Researcher: The target is a phage head closure protein from Anaerotignum, and the binder is an 86-residue minibinder.

Target sequence: MYNDVVTLLAEKTVRDEVGTKQTFYEEREVFAEELPINQSEFFKCRETGLRPALCLRIPYGEYEQEEVLRFGGRLYSVYRFRNGFHHTELYCEARSGLYEHKG

Starting binder: MDLISRRARDYYLEVVGLSPDELRALGLSLNAPDIDRPGVQAQAFKVGYDYAFRRYPGLSERDIARFARIFAKEFVAEVRRRRAAQ

Modelled complex:
């Protein structure tokens, strides 16, 4: 049963008054449940340099392939997802900021 | 208003008119004192999701989830309104 909320961040690009592309994130809250990360996930990610830090389950149909989410006040990048019966599992690594500046 | 929003609100109107026993059978209460907890709100989402899944078998998963989100939002708002009126 979902007992928490995650904020999915959808990247949007607009042009400012001088025509420069500006990136911002539209936020959407969805119900979520934190799942334990099993050992096979760490093994699979070892070869790619990914560091699994969070696994979430959200309702099936809520995920729009957002690459960034906020959970527990921290930012994460979604590196893979898996659809199941009535839910989507999101596999995430820690993220320092919203932009490629490594903030 | 689009079709999903209309259908979700129509179901909301049906559900808020149910008896307390019928609401309890769905796991809902119009007097839930803990309505602000995510788990309590998620029950309303589940009720809407299950209804849309069965009632409208041609809907995509995205539309079923959107139905459920709209239904749950309306239900939670009604419980909050009743709490504020007490």
């Amino acid at each position: 049963m979902y007992n928490d909320v995650v904020t999915l961040l959808a990247e949007k690009t607009v042009r400012d008054e001088v025509g420069t592309k500006q990136t911002f994130y539209e936020e959407r809250e969805v119900f979520a449940e934190e799942l334990p990360i099993n050992q096979s996930e760490f093994f699979k990610c070892r070869e790619t340099g990914l560091r699994p830090a969070l696994c979430l389950r959200i309702p099936y149909g809520e995920y729009e392939q957002e690459e960034v989410l906020r959970f527990g006040g921290r930012l994460y990048s979604v590196y893979r997802f898996r659809n199941g019966f009535h839910h989507t599992e999101l596999y995430c690594e820690a993220r320092s900021g919203l932009y490629e500046h490594k903030g | 208003m689009d079709l999903i929003s209309r259908r979700a609100r129509d179901y909301y109107l049906e559900v808020v008119g149910l008896s307390p026993d019928e609401l309890r059978a769905l796991g809902l209460s119009l007097n839930a004192p803990d309505i602000d907890r995510p788990g309590v709100q998620a029950q309303a989402f589940k009720v809407g999701y299950d209804y849309a899944f069965r009632r409208y078998p041609g809907l995509s998963e995205r539309d079923i989830a959107r139905f459920a989100r709209i239904f749950a939002k309306e239900f939670v708002a009604e419980v909050r309104r009743r709490r504020a009126a007490q």

Where do they meet?

Modeller: At a patch of target strands and loops, including D4, V5, F31 and P59 in the strands and Y2, Y60, G61, E62 and H86 in the loops. The binder faces it with its third and fourth helices. All structures and binding effects here are computed, not measured.

Researcher: The first round is F45→M. In binder helix 3, F45 rests against target F31 and P59. Is the variant worth synthesizing for tighter binding?

Modeller: No, it is predicted to bind far worse, so the start remains the running best. No reliable binding arrangement emerges. Methionine is hydrophobic too, but its flexible chain probably cannot replace a flat ring against those two target rings.

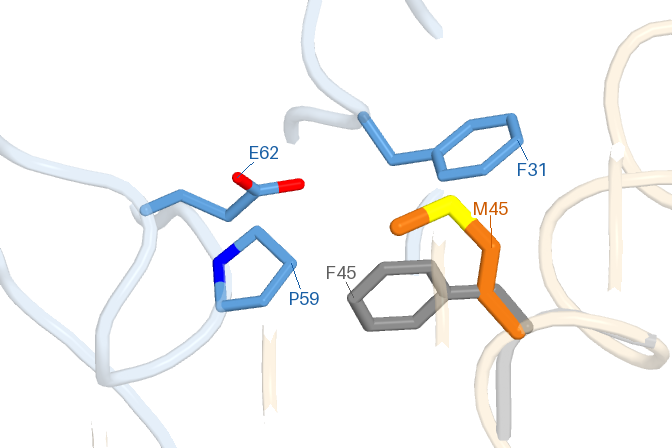
F45→M overlaid on the earlier pose, with the old side chain gray, the new one orange, and target F31, P59 and E62 blue. In every panel, a dashed line is a polar contact in that particular model; the discussion ignores those that don't recur across predictions.

Researcher: F45→Y adds a hydroxyl to that same ring beside target F31 and P59. Does it outperform the running best?

Modeller: Yes, it is predicted to bind better, and it becomes the running best. Tyrosine keeps both contacts and also lies against target E62, forming a hydrogen bond with it. The gain likely comes from adding a polar partner while preserving the ring's fit.

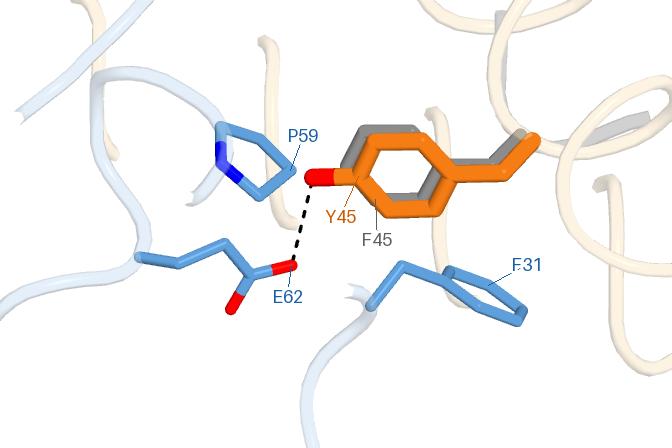
F45→Y with target F31, P59 and E62.

Researcher: Binder R62, in helix 4, forms a salt bridge with target E64. If we make R62→K, do we lose affinity?

Modeller: No, predicted affinity is about the same, and the running best keeps arginine. Lysine only grazes target G61 and E64. The salt bridge may therefore contribute little, although lysine does preserve the positive charge.

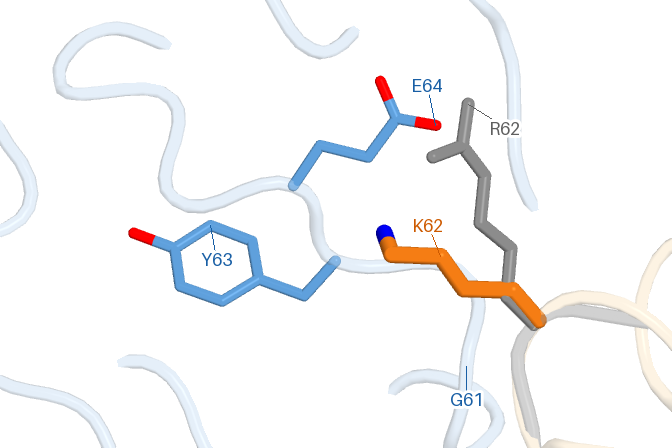
R62→K with target G61, Y63 and E64.

Researcher: Binder F53, in helix 3, leans on target H86. Does F53→L weaken or strengthen the grip?

Modeller: It greatly weakens the predicted grip, so F53 stays. The variant cannot be placed on the target with confidence. Leucine is shorter and branched, and may lack the reach and flat face needed to meet the histidine ring.

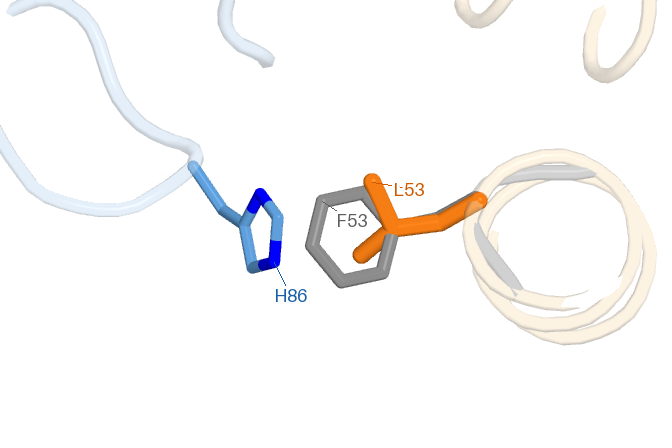
F53→L overlaid on the earlier pose, with target H86.

Researcher: A42→I changes a helix 3 alanine that touches target Y2 and F31. Is this variant worse at binding than the running best?

Modeller: Yes, far worse in the prediction, and A42 stays. The modelled complex becomes uncertain. Alanine probably lets the helix sit close to both aromatic residues, where a branched isoleucine would crowd them.

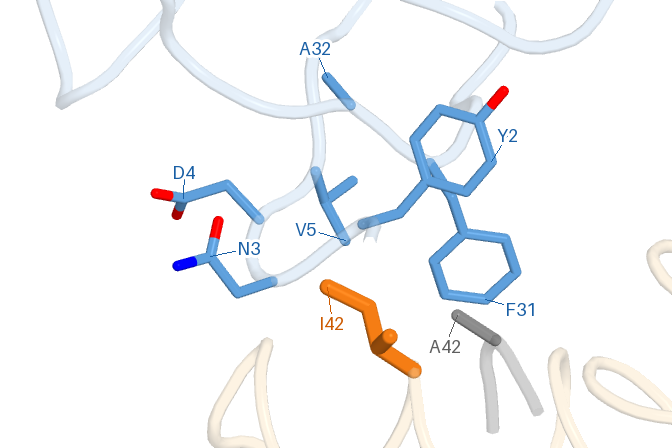
A42→I with target Y2, N3, D4, V5, F31 and A32.

Researcher: Binder P38, early in helix 3, sits against target D4 and V5. P38→Y: keep or toss?

Modeller: Toss; predicted binding worsens sharply. There is no dependable pose from which to read new contacts, but a large tyrosine may not fit where the compact proline meets the target strand.

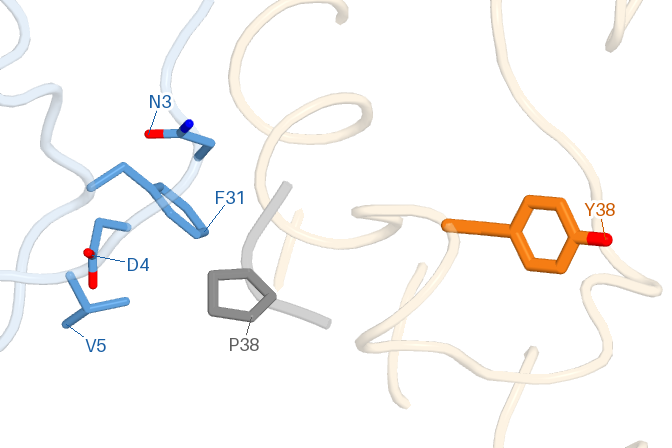
P38→Y overlaid on the earlier pose, with target N3, D4, V5 and F31.

Researcher: Binder Q41, also in helix 3, lies along target F31. Is Q41→F worth making for tighter binding?

Modeller: No, it is expected to bind far worse, so Q41 stays. The binder's placement becomes unreliable. Pairing two aromatic rings requires room and a suitable angle, and this spot may accommodate only a slimmer, more flexible side chain.

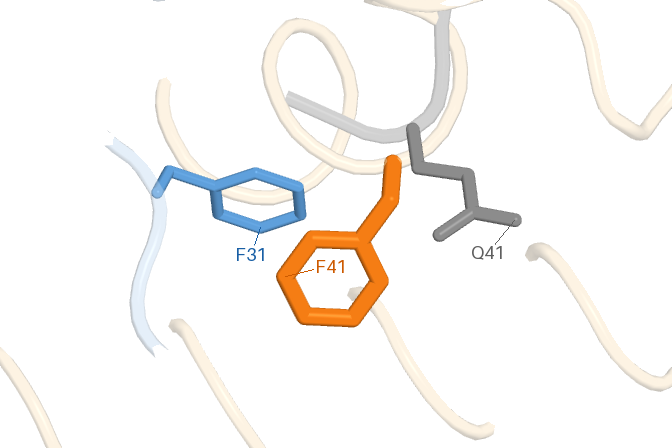
Q41→F overlaid on the earlier pose, with target F31.

Researcher: Binder Y49, in helix 3, hydrogen-bonds to the backbone of target Y60 and touches target H86. Does Y49→M outperform the running best?

Modeller: No, it is predicted to underperform badly, and Y49 stays. No convincing complex appears. Methionine has neither the hydroxyl nor the ring, so it probably gives up the backbone bond and the fit against the histidine together.

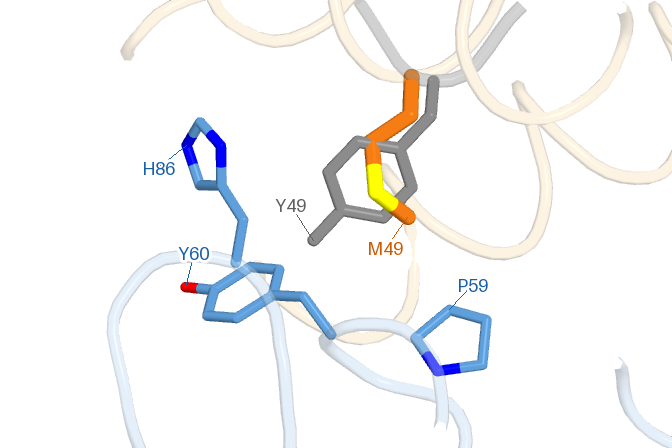
Y49→M with target P59, Y60 and H86.

Researcher: Back to binder P38, against target D4 and V5. If we make P38→F, do we lose affinity?

Modeller: Yes, predicted affinity falls steeply, so proline stays. As with tyrosine, the binder has no trustworthy placement. That suggests the hydroxyl is not the issue, and points to the bulky ring or the loss of proline itself.

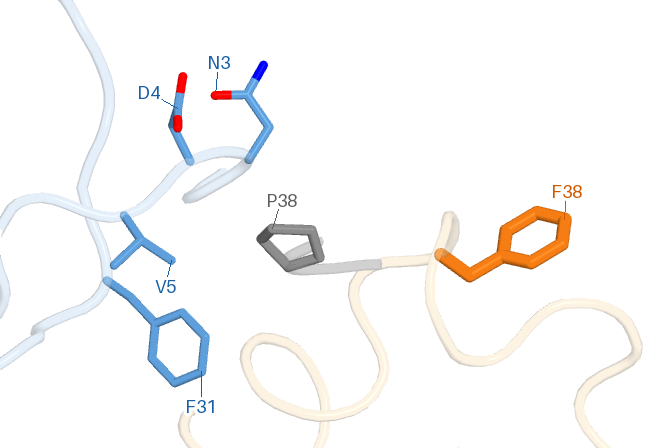
P38→F overlaid on the earlier pose, with target N3, D4, V5 and F31.

Researcher: Binder Y45 touches target F31, P59 and E62, with a hydrogen bond to the glutamate. Does Y45→I weaken or strengthen the grip?

Modeller: It weakens the modelled grip severely, and Y45 stays. The pose is too uncertain to interpret. Isoleucine cannot make that hydrogen bond, and its short, branched shape probably cannot cover the surface that either aromatic residue does.

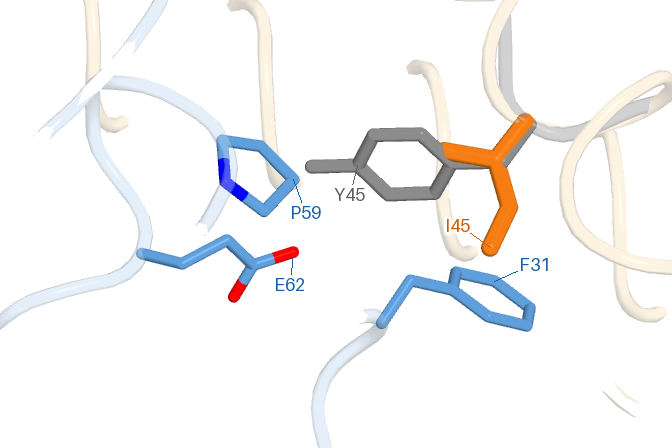
Y45→I overlaid on the earlier pose, with target F31, P59 and E62.

Researcher: Binder E61, near the beginning of helix 4, contacts target Y60 and G61. Is E61→P worse at binding than the running best?

Modeller: No, it is predicted to be far better, and it becomes the running best, carrying Y45 along. Proline touches only target Y60, so the contacts alone don't explain the gain. It may steady the helix's first turn, where proline is often welcome. Removing a negative charge near target E62 and E64 could also help.

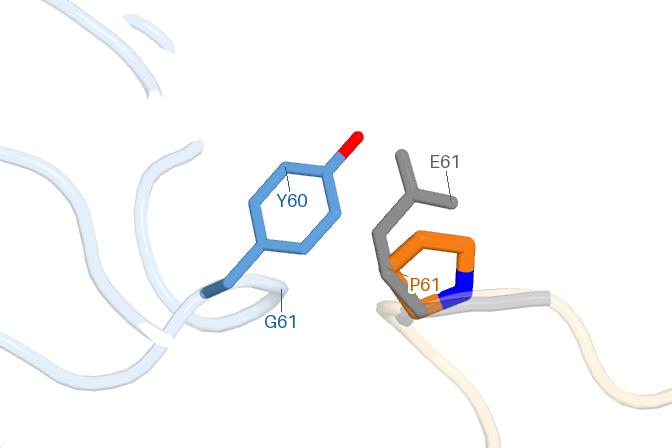
E61→P with target Y60 and G61.

Researcher: Binder P61 now rests on target Y60. P61→W: keep or toss?

Modeller: Toss; computed binding worsens. Tryptophan still meets target Y60 and also reaches target H86, yet the added contact brings no net benefit. Since both residues are uncharged, proline's advantage here plausibly lies in its compact shape or rigid backbone.

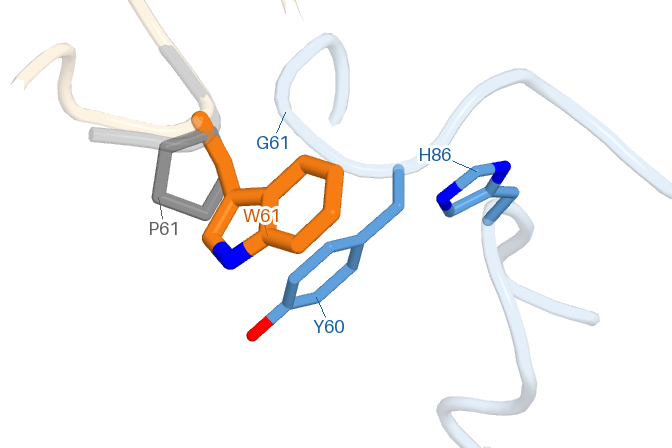
P61→W with target Y60, G61 and H86.

Researcher: This round is K46→M. Binder K46, in helix 3, has no persistent contact with the target. Is the variant worth synthesizing?

Modeller: Yes, likely so: predicted binding improves, and M46 joins Y45 and P61 in the running best. Methionine settles against target Y2, and elsewhere binder R69 gains close contact with target E62. An uncharged, flexible chain probably suits the tyrosine ring better than lysine does, extending the hydrophobic patch.

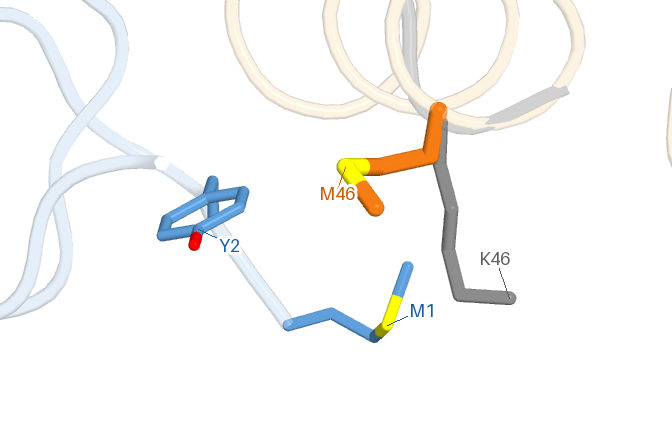
K46→M with target M1 and Y2.

Researcher: Binder Y49 now lies against target Y60 and H86, still hydrogen-bonded to the Y60 backbone. Does Y49→I outperform the running best?

Modeller: No, its predicted binding is far poorer, and Y49 stays. No well-defined complex results. Together with the methionine variant, this suggests that hydrophobicity alone is insufficient here, though neither change separates the ring's role from the hydroxyl's.

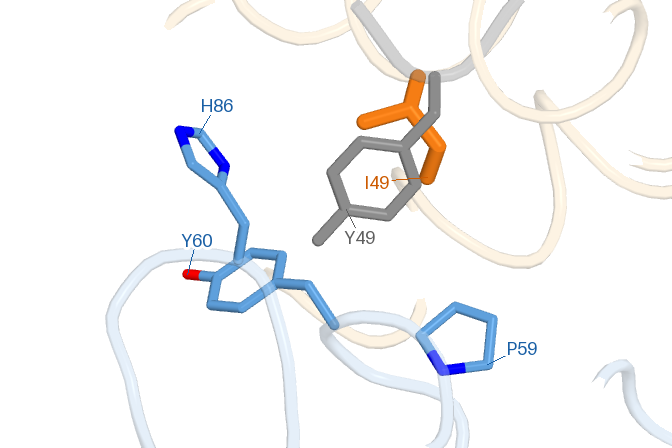
Y49→I with target P59, Y60 and H86.

Researcher: Binder Y45 still contacts target F31 and P59 and hydrogen-bonds to target E62. If we make Y45→M in the current design, do we lose affinity?

Modeller: Yes, predicted affinity falls a long way, so Y45 stays. This time methionine has an interpretable pose, touching all three residues without the hydrogen bond. Binder P38 gains contact with target F31, but binder F53 loses target H86, and binder R69 loses its hydrogen bond to the target E29 backbone. The ring may help seat the whole interface.

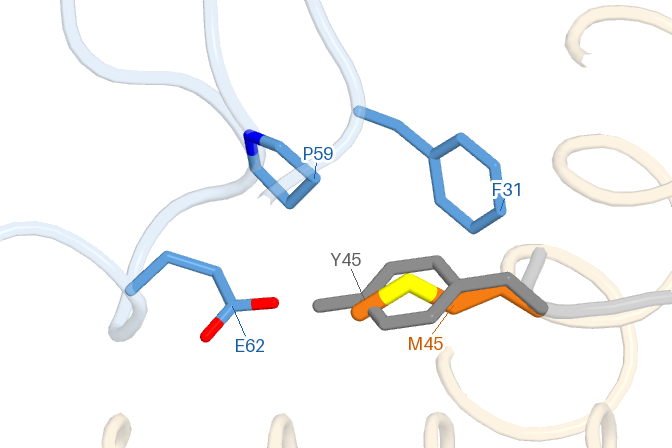
Y45→M with target F31, P59 and E62.

Researcher: Binder A65, in helix 4, nestles against target G61 and E62. Does A65→D weaken or strengthen the grip?

Modeller: It weakens it greatly in the prediction, and A65 stays. The binder finds no reliable position. Aspartate would bring extra bulk and a negative charge beside target E62, so crowding and repulsion are both plausible causes.

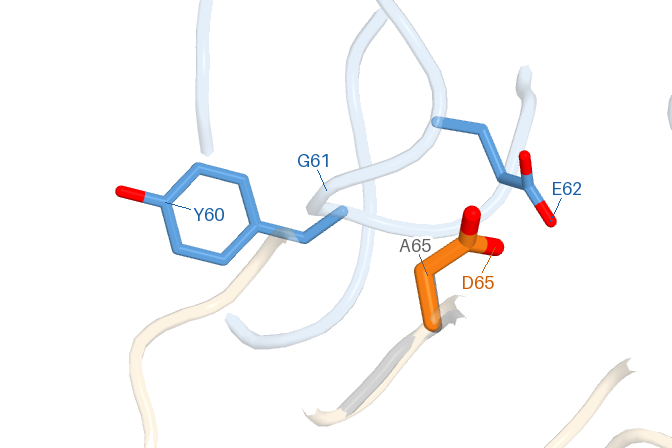
A65→D overlaid on the earlier pose, with target Y60, G61 and E62.

Researcher: P38→S puts a small polar residue where the binder's proline meets target D4 and V5. Is it worse at binding than the running best?

Modeller: Yes, it is predicted to be far worse, so P38 stays. Its placement is again doubtful. Bulk cannot explain this one, so the three replacements together suggest that proline's own shape or backbone constraint matters.

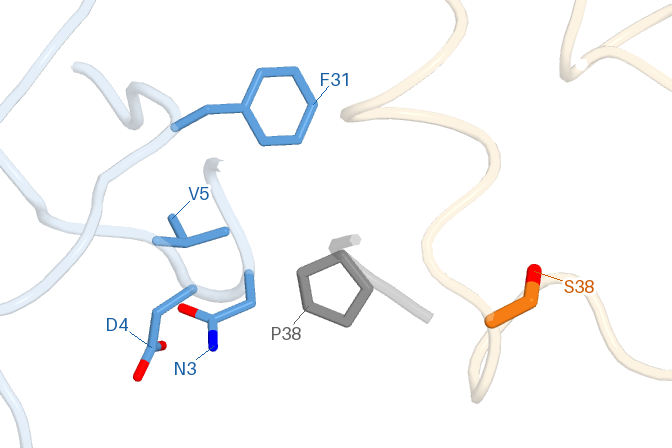
P38→S overlaid on the earlier pose, with target N3, D4, V5 and F31.

Researcher: Binder A42 still sits against target Y2 and F31. A42→W: keep or toss?

Modeller: Toss; modelled binding is much worse, with no credible bound arrangement. Like isoleucine, tryptophan probably overfills a space suited to a methyl group.

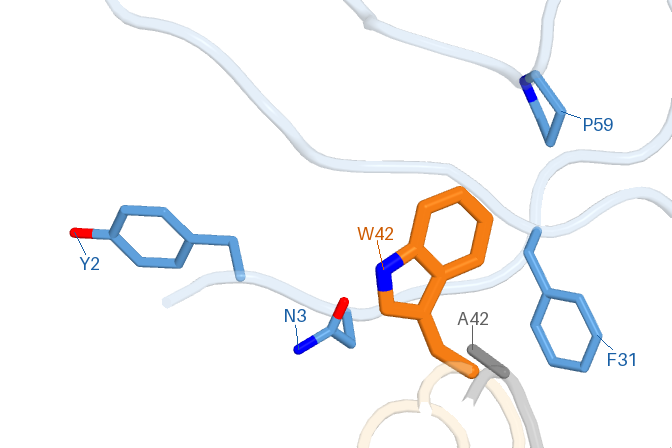
A42→W with target Y2, N3, F31 and P59.

Researcher: Which design ranks best overall?

Modeller: The one combining F45→Y, E61→P and K46→M. It is predicted to bind far better than the start, with a confidently modelled interface.

Final binder: MDLISRRARDYYLEVVGLSPDELRALGLSLNAPDIDRPGVQAQAYMVGYDYAFRRYPGLSPRDIARFARIFAKEFVAEVRRRRAAQ

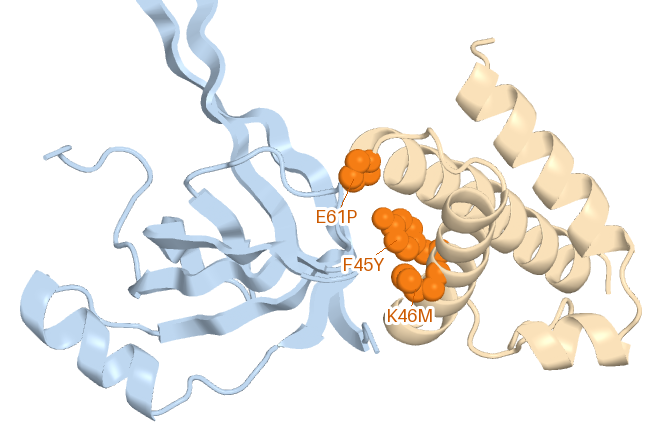
The whole final complex, with the target pale blue, the binder pale orange, and the changed side chains Y45, M46 and P61 as orange spheres.

Researcher: What does this target want from a binder?

Modeller: Along binder helix 3, the predictions favor a row of aromatic residues. Y45 covers target F31 and P59 and hydrogen-bonds to target E62, Y49 bonds to the target Y60 backbone, and both Y49 and F53 meet target H86. Around them, they favor proline at 38 against target D4 and V5, a slender glutamine at 41 along target F31, a small alanine at 42, and a hydrophobic methionine at 46 against target Y2.

In binder helix 4, they favor proline at 61 against target Y60 and alanine at 65 against the target loop. Arginine and lysine fare alike at 62. Binder R69 forms a salt bridge with target E62 while sitting near the like-charged target R28, but no round tests its importance.

The predictions argue against trading the aromatic rings for non-aromatic hydrophobic chains, adding bulk at binder positions 41 or 42, replacing P38 or P61, or placing an acidic residue at 65, beside the target's glutamate.